The starting design is a 70-residue helical minibinder set against a bacterial RNA polymerase sigma-70 subunit, or possibly one domain of it. All structures and changes in binding described here are computed, not measured.

Target: MTRDRDAMLIQACLRGDQSAFGELVERYEGTLYNAAYRITGSVEDATDATQAAFVNAFEKLDTFDCSHRFFSWIYRITLNQALNMVNRRRPEMSIAEDTPSLDRDPEAQFSEAETAQGLQQALMELDLQYRTVIVLKHLDGYSYREIGALLDIPEKTVKSRLFTGRRKLREILNEKGRLP

Starting design: MNAEEVKEAAKKIGEEYGDEPSSEGLRILERFLAGELTDSKIVSLVLIVNFGIELDEEEMRKIAEEIKSR

Co-folded model of the target and the binder:
């Protein structure tokens, strides 16, 4: 089971087997990067947030409570890193907004990549508090209760931000024809 | 809901708005139903945001599998 595998890897890390932590990185890096990218809109920031989260997790690994899921723990660290990077960034100095998503596929796949990019641009027009709850709820599948725990806010605040955030996003998505 | 039911619900709601905000959402939904857009997370968000239609991941997966089998 994934939970048992993570626990075994963590125990091996704590015993000094550094390669075990590398397996945790390989297992989760892609998913954490995608989550950070949805918040930051920046390849550089998402990469840095993901790397910083693994460094932080490694340094604090002996404090991890194995009764909880490792993914939930490192996801919280990654989310906090991404939020901090956005909060410190000046609005007029967005470094990676012109960076295309990965250019991978023939012309049929350009249409899907353009749709994904349009959604990301629309998300970046939302204030961070709305973008974050929309990403967590509708893209990452967290419950209201889980989002409240992740962000240290009341569940009713999560619901209120989602209501307002969805209305704002609707206006953005329909005002400019953002999703080709 | 199945793919046809989602399509009809979205069209009815779009007509009730009586303006352009629904046309972008319908375009995305039509691409999904035609198999031209496979990212069900984008479609799920559009359904919620533009039409107030909330489908969980299992419901979206079933619709995507229905379309794929065509």
């Amino acid at each position: 089971m994934t939970r048992d595998r993570d626990a075994m890897l963590i125990q091996a890390c704590l015993r000094g087997d550094q390669s075990a932590f590398g397996e945790l990185v390989e297992r989760y890096e892609g998913t954490l990067y995608n989550a950070a990218y949805r918040i930051t809109g920046s390849v550089e920031d998402a990469t840095d947030a993901t790397q910083a989260a693994f460094v932080n997790a490694f340094e604090k690994l002996d404090t991890f409570d194995c009764s909880h899921r490792f993914f939930s723990w490192i996801y919280r660290i990654t989310l906090n890193q991404a939020l901090n990077m956005v909060n410190r960034r000046r609005p007029e100095m967005s470094i990676a907004e012109d960076t295309p998503s990965l250019d991978r596929d023939p012309e049929a796949q350009f249409s899907e990549a353009e749709t994904a990019q349009g959604l990301q641009q629309a998300l970046m027009e939302l204030d961070l508090q709305y973008r974050t709850v929309i990403v967590l709820k509708h893209l990452d599948g967290y419950s209201y209760r889980e989002i409240g725990a992740l962000l240290d806010i009341p569940e009713k605040t999560v619901k209120s931000r989602l209501f307002t955030g969805r209305r704002k996003l609707r206006e953005i998505l329909n005002e400019k024809g953002r999703l080709p | 809901m199945n793919a046809e039911e989602v399509k009809e619900a979205a069209k009815k709601i779009g007509e009730e708005y009586g303006d352009e905000p629904s046309s972008e959402g319908l375009r995305i939904l039509e691409r999904f139903l035609a198999g031209e857009l496979t990212d069900s997370k984008i479609v799920s968000l559009v359904l919620i945001v533009n039409f107030g239609i909330e489908l969980d991941e299992e419901e979206m997966r079933k619709i995507a599998e229905e379309i794929k089998s065509r």

Every target residue mentioned is numbered above 100, and all lower numbers belong to the binder. The binder's third helix lays Ile42, Leu45, Ile48 and Val49 across a largely nonpolar surface that includes target Ala116, Leu119, Ile134, His138 and Leu169. On one side, binder Arg31 and Thr38 hydrogen-bond to the target helix carrying Ser111, Glu112 and Thr115. On the other, Asn50 and the backbone of Pro21 bond to target Asn174, while Ile28 rests against Leu179 in the target's tail.

## Step 1: positions 38 and 50

The variant with Thr38 to Ile and Asn50 to Phe is predicted to gain affinity. Position 38 gives up its hydrogen bonds to target Glu112 and only grazes Thr115. Position 50 trades its bond to Asn174 for packing against target Arg170, Leu173 and Asn174, and the backbones of binder Glu20 and Glu24 now bond to Asn174.

Covering Leu173 with a nonpolar ring may outweigh the lost polar contacts, though neither mutation is tested alone. This variant becomes the reference, the design that later steps build on and are compared with.

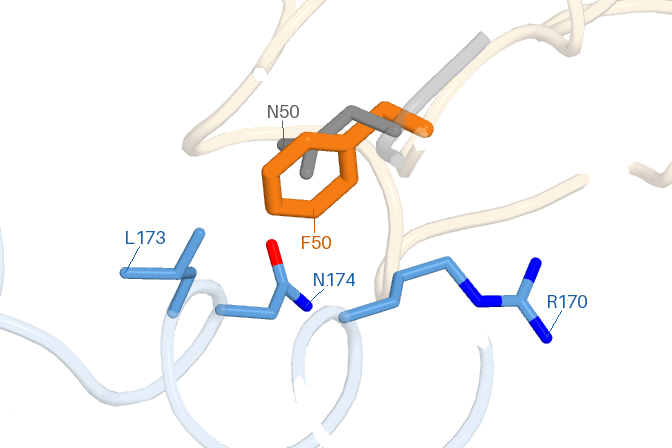
Asn50 to Phe beside target Arg170, Leu173 and Asn174, with the old side chain gray, the new one orange and target residues blue. These views use one predicted model apiece and draw its polar contacts as dashes; the description keeps to bonds found in a majority of the models.

## Step 2: positions 45 and 50

The modelled effect of Leu45 to Glu with Phe50 to Leu is to reduce binding sharply. In the reference, Leu45 sits against target Leu119, His138 and Leu169. The variant cannot be placed reliably, so its contacts are unknown. Burying a carboxylate among leucines is probably costly, and the change at position 50 may add to the loss.

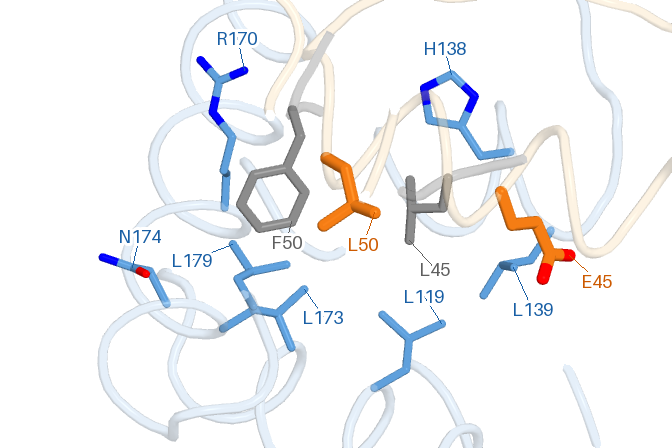
Leu45 to Glu and Phe50 to Leu, with target residues including Leu119, His138, Arg170 and Leu173.

## Step 3: positions 24 and 27

With Glu24 to Asp and Arg27 to Glu, predicted binding suffers badly, and no dependable complex emerges. Both residues lie on the second helix, where Glu24 meets target Asn174 and Lys176, and Arg27 hydrogen-bonds to the backbone of Leu179. Glutamate cannot donate that bond and aspartate has a shorter reach, so either mutation could loosen the hold on the tail.

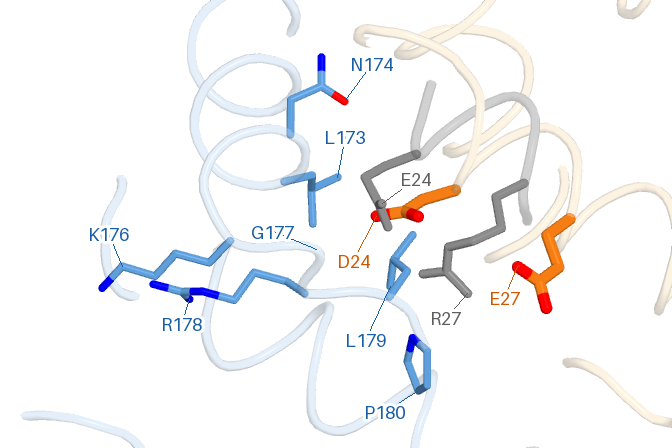
Glu24 to Asp and Arg27 to Glu near target Asn174, Lys176, Leu179 and Pro180.

## Step 4: positions 37 and 50

The variant with Leu37 to Gln and Phe50 to Tyr is expected to lose much of its affinity. Leu37, in a loop, only brushes target Glu112, whereas Phe50 lies directly against the target. Tyrosine's hydroxyl may be hard to accommodate near Leu173, but the variant's placement is uncertain and the loop mutation may also matter.

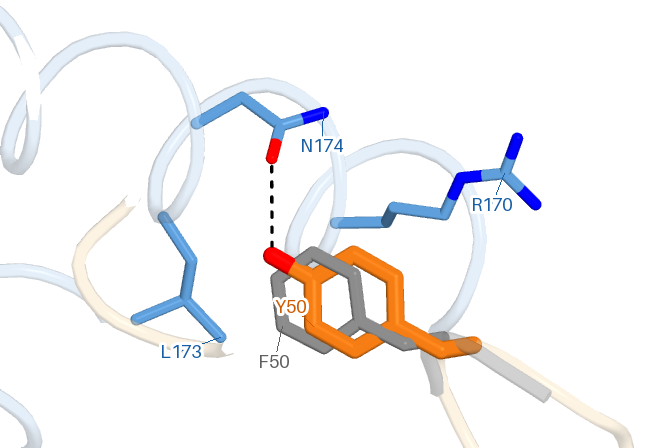
Phe50 to Tyr beside target Arg170, Leu173 and Asn174.

## Step 5: positions 37 and 50

What Leu37 to His with Phe50 to Asn does to predicted binding is reduce it greatly. Restoring the original asparagine removes the ring from target Leu173, and no clear binding mode remains. As in step 4, a polar residue also replaces Leu37, which might unsettle the binder's own loop.

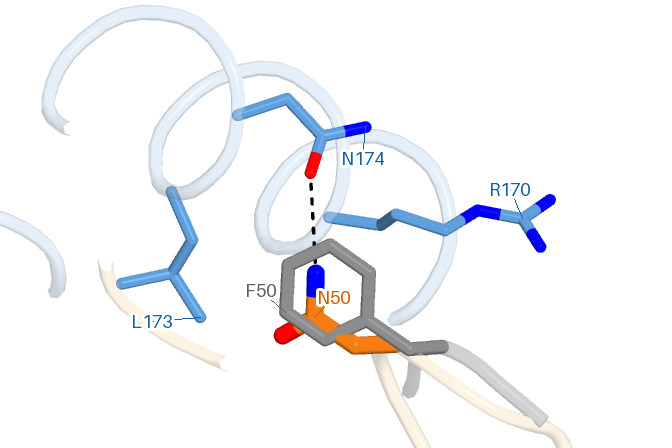
Phe50 to Asn beside target Arg170, Leu173 and Asn174.

## Step 6: positions 20 and 36

With Glu20 to Phe and Glu36 to Ile, computed binding falls steeply. Glu20 bonds to target Asn174 through its backbone, and Glu36 has no consistent partner on the target. These contacts do not explain the loss, and the variant gives no trustworthy structure to inspect.

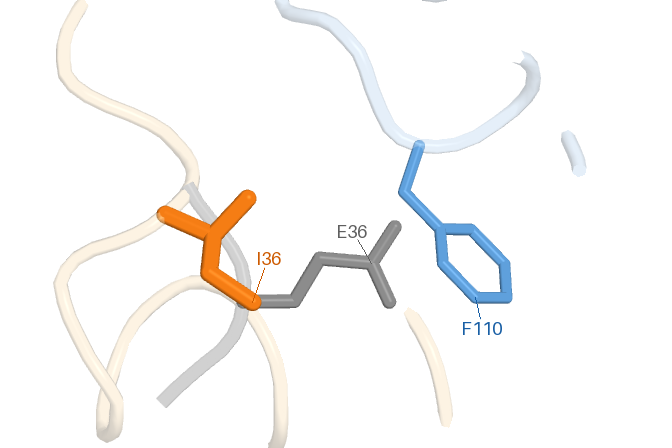
Glu36 to Ile, shown with target Phe110.

## Step 7: positions 38 and 49

The variant with Ile38 to Met and Val49 to Ala is predicted to bind far more weakly. Ile38 is peripheral, but Val49 nestles among target Arg166, Leu169 and Arg170, where a branched nonpolar group suits the leucine and the arginines' hydrocarbon stems. Alanine probably underfills this site, although the new contacts are unresolved.

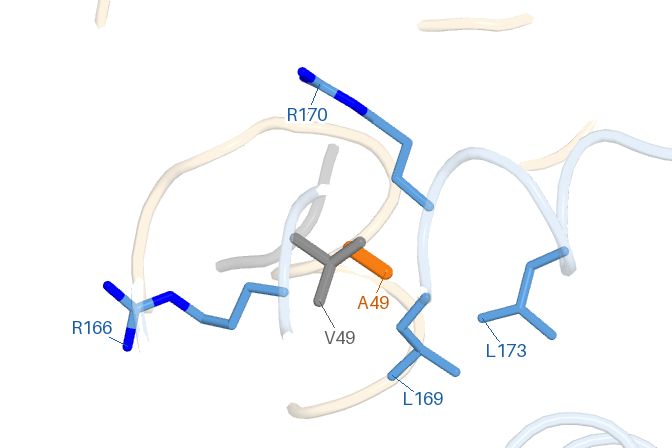
Val49 to Ala among target Arg166, Leu169, Arg170 and Leu173.

## Step 8: positions 19 and 20

The expected effect of Asp19 to Tyr with Glu20 to Gln is a large drop in binding. Asp19 makes no lasting target contact in the reference, Glu20 uses its backbone, and the variant has no well-defined position. Removing acidic groups near target Arg170 might weaken electrostatic attraction, but the direct contacts offer no explanation.

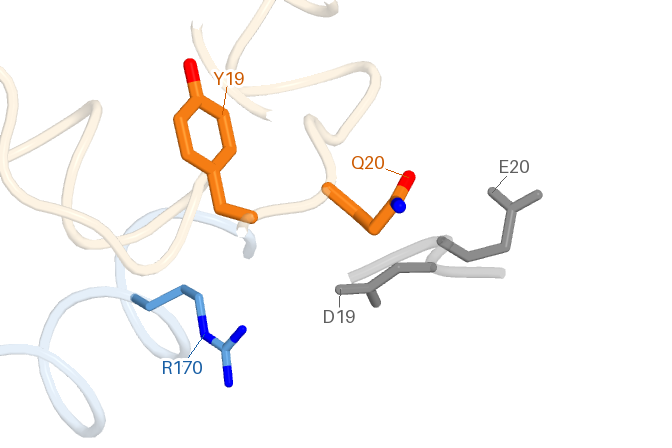
Asp19 to Tyr and Glu20 to Gln near target Arg170, with the variant laid onto the reference's pose.

## Step 9: positions 31 and 48

With Arg31 to Phe and Ile48 to His, modelled binding suffers heavily, and the docking becomes uncertain. Arg31 hydrogen-bonds to the backbone of target Pro180, which a phenyl ring cannot do. Ile48 leans on target His138, where histidine would offer a flatter, more polar surface. Either mutation could be responsible.

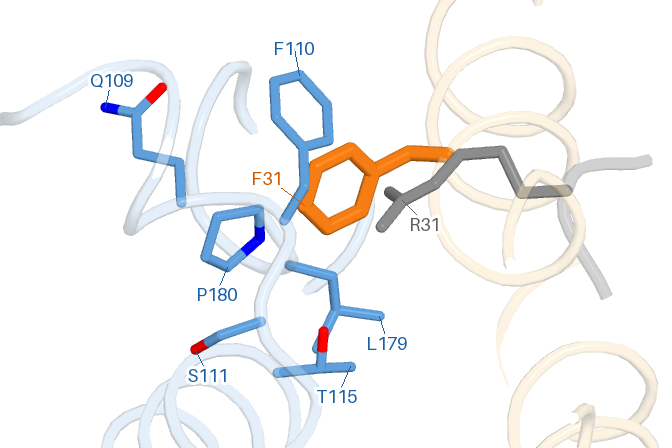
Arg31 to Phe, laid onto the reference's pose, near target Ser111, Thr115, Leu179 and Pro180.

## Step 10: positions 20 and 24

The variant with Glu20 to Leu and Glu24 to Leu is computed to lose a great deal of affinity. Both glutamates bond to target Asn174 through backbone atoms that leucine also has, yet no reliable complex forms. This edge of the interface may prefer polar side chains.

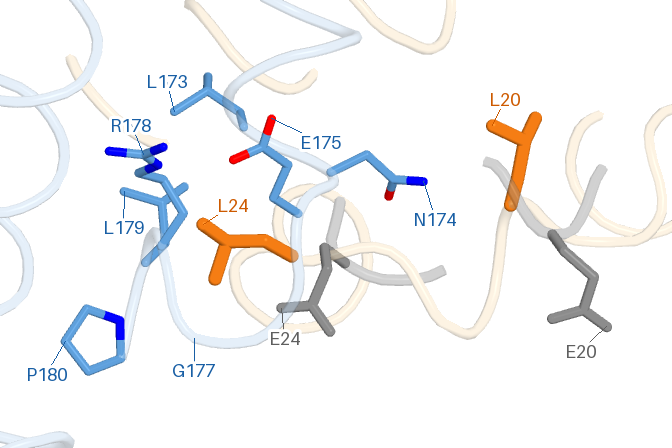
Glu20 to Leu and Glu24 to Leu, laid onto the reference's pose, near target Leu173, Asn174, Arg178 and Leu179.

## Step 11: positions 20 and 50

What Glu20 to Ala with Phe50 to Leu does to predicted binding is reduce it severely. Ala20 only skims target Asn174, and Leu50 keeps Leu173 but loses Arg170 and Asn174. The backbone bonds from binder Pro21 and Glu24 to Asn174 also disappear. New contacts from Leu45 and Val49 do not compensate, which suggests that the network around Asn174 matters.

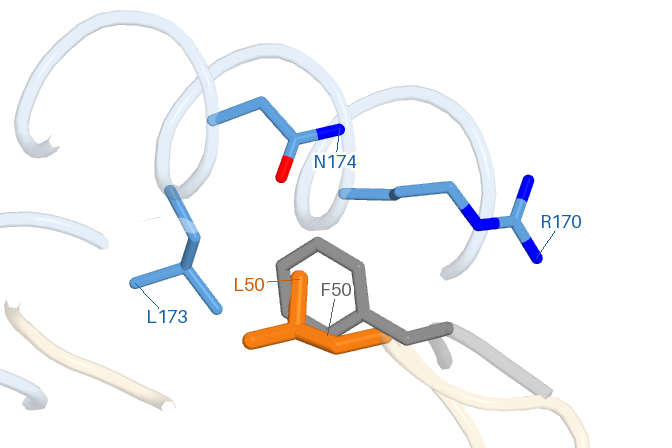
Phe50 to Leu beside target Arg170, Leu173 and Asn174.

## Step 12: positions 48 and 62

With Ile48 to Gly and Lys62 to Arg, predicted binding suffers. Position 62 has no steady partner on the target in either form. Gly48 makes only glancing contact with target His138 and Arg166, and the backbone bonds from Glu20 and Glu24 to Asn174 are lost. Glycine is the likelier cause, since it removes packing and tends to destabilize helices.

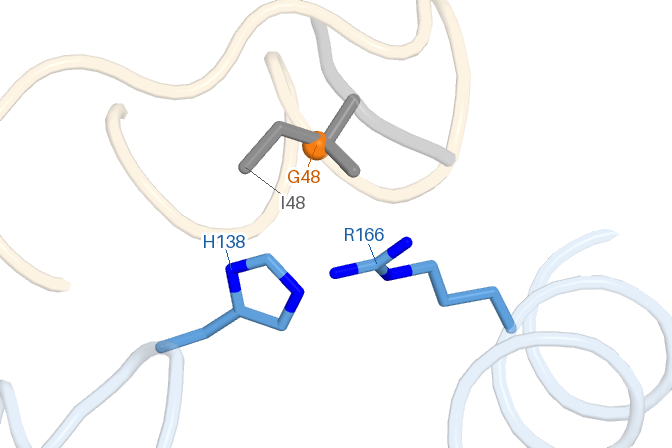
Ile48 to Gly beside target His138 and Arg166.

## Step 13: positions 23 and 49

The variant with Ser23 to Pro and Val49 to Ser is expected to lose affinity by a wide margin. Ser23 hardly meets target Asn174, but proline could distort the second helix. Serine at 49 would put a small polar group where valine covers target Leu169. Without a credible bound structure, both explanations remain inferences.

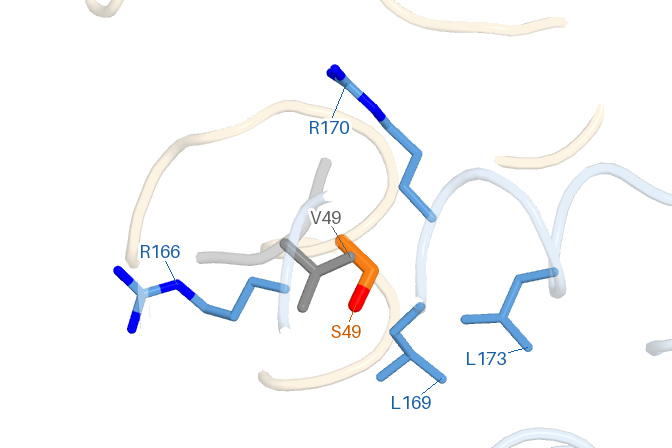
Val49 to Ser among target Arg166, Leu169, Arg170 and Leu173.

## Step 14: positions 25 and 42

The computed effect of Gly25 to Asn with Ile42 to Met is much weaker binding, with no settled placement. Gly25 lies at the edge of contact with target Asn174, and Ile42 fits against Thr115, Ala116 and Leu119. Adding a side chain at one site and lengthening it at the other may crowd the interface.

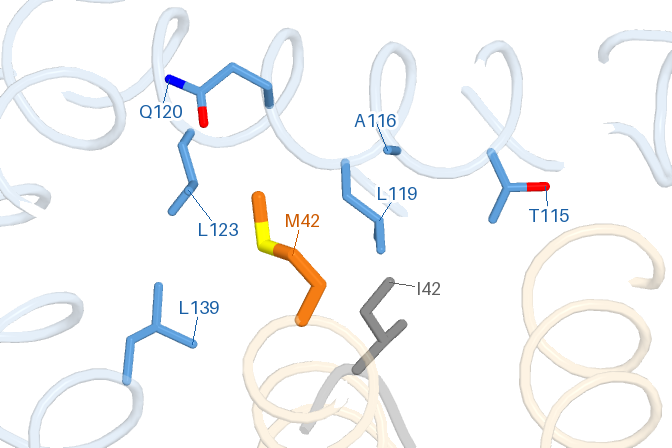
Ile42 to Met, with target residues including Thr115, Ala116 and Leu119.

## Step 15: positions 21 and 24

With Pro21 to Ala and Glu24 to Gln, predicted binding improves. Ala21 keeps the backbone bond to target Asn174 and adds packing against it and Arg170. Gln24 hydrogen-bonds to the target backbone at Leu173, Glu175, Arg178 and Leu179. Nearby, binder Asp19 forms a salt bridge with Arg170, and Tyr17 packs against the same arginine.

Unlike a carboxylate, glutamine's amide can donate hydrogen bonds to the carbonyls exposed where a helix ends. That plausibly helps, as may a closer fit around Ala21. Both mutations enter the reference.

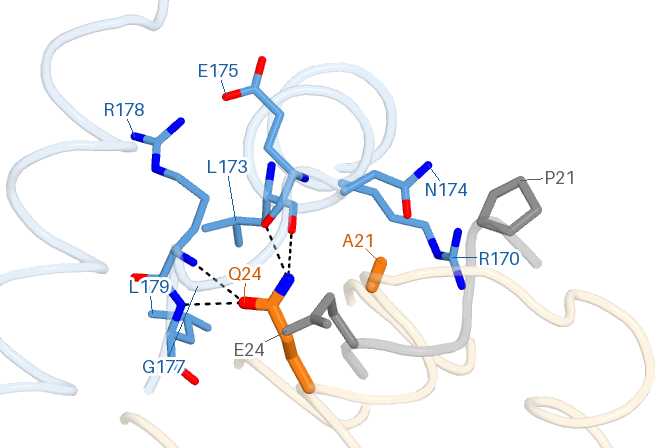
Pro21 to Ala and Glu24 to Gln, with target residues including Arg170, Leu173, Asn174 and Leu179.

## Step 16: positions 17 and 38

The variant with Tyr17 to Leu and Ile38 to Thr is predicted to keep roughly the affinity of the reference. Ile38 has no steady target contact at this stage, and threonine restores the original hydrogen bonds to Glu112. Leu17, however, loses most of tyrosine's contact with target Arg170. The effects may cancel or may both be small, and neither mutation is carried forward.

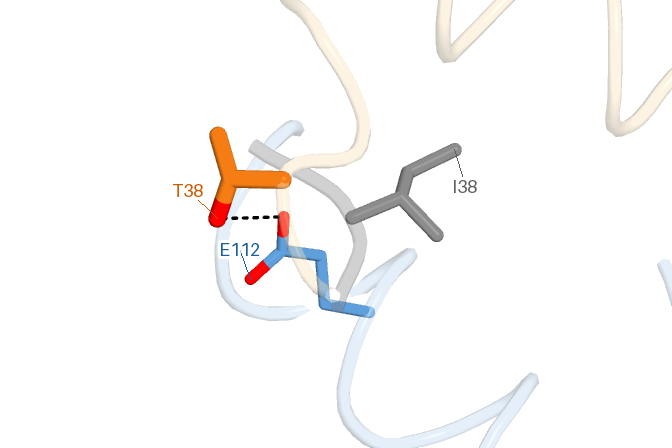
Ile38 to Thr beside target Glu112.

## Step 17: positions 37 and 50

What Leu37 to Ile with Phe50 to Ala does to modelled binding is improve it. Position 37 stays marginal, brushing target Ala108 and Glu112. Ala50 keeps the backbone bond to Arg170 but sheds the ring's packing against Arg170, Leu173 and Leu179. Binder Gln24 loses its bond to Glu175 but settles against Leu173 and Gly177, and Asp19 gains a bond to Asn174.

The ring is therefore dispensable in this setting. With Gln24 present, a small residue at 50 may let the second helix seat better, though Ile37 could also contribute. Both mutations are kept.

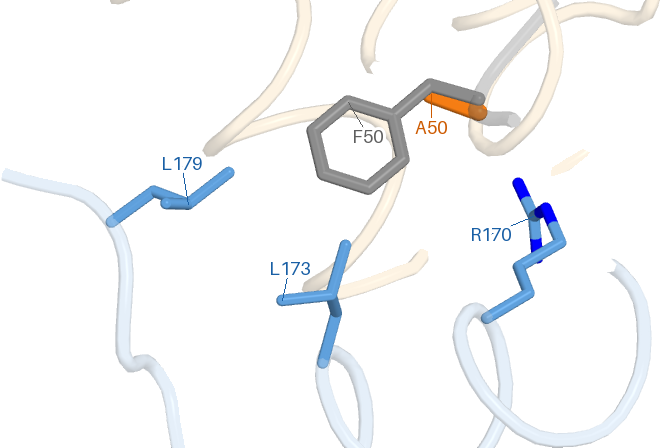
Phe50 to Ala beside target Arg170, Leu173 and Leu179.

## The resulting design

The step 17 design is the best overall, with a confidently modelled interface and far better predicted binding than the start. It carries Pro21 to Ala, Glu24 to Gln, Leu37 to Ile, Thr38 to Ile and Asn50 to Ala.

Final design: MNAEEVKEAAKKIGEEYGDEASSQGLRILERFLAGEIIDSKIVSLVLIVAFGIELDEEEMRKIAEEIKSR

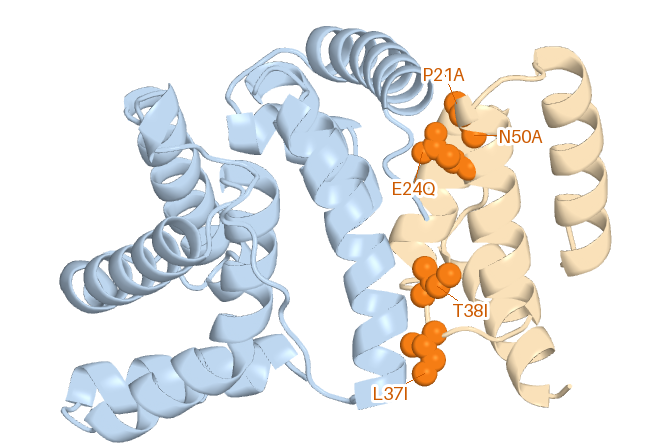
The final complex, with the target pale blue, the binder pale orange and the side chains that differ from the start as orange spheres.

## What this target wants

The predictions favor branched nonpolar side chains at binder positions 42, 45, 48 and 49, covering target Ala116, Leu119, Ile134, His138, Arg166 and Leu169. Beside that core they favor a polar network, with an acid at 19 facing Arg170 and the backbone at 20 and 21 bonding to Asn174. Hydrogen-bond donors complete it: Gln24 and Arg27 hold the backbone of the target's tail, and Arg31 reaches Ser111 and Thr115. Position 38 appears to accept isoleucine or threonine, while position 50 depends on its neighbors, with alanine sufficient alongside Ala21, Gln24 and Ile37.

Because the mutations come in pairs, warnings about single positions are tentative. The predictions disfavor charged, polar or undersized residues in the core, a longer chain at 42, polar residues at 37, and proline at 23 or added bulk at 25. They also argue against removing the acids at 19 and 20 or the arginines at 27 and 31.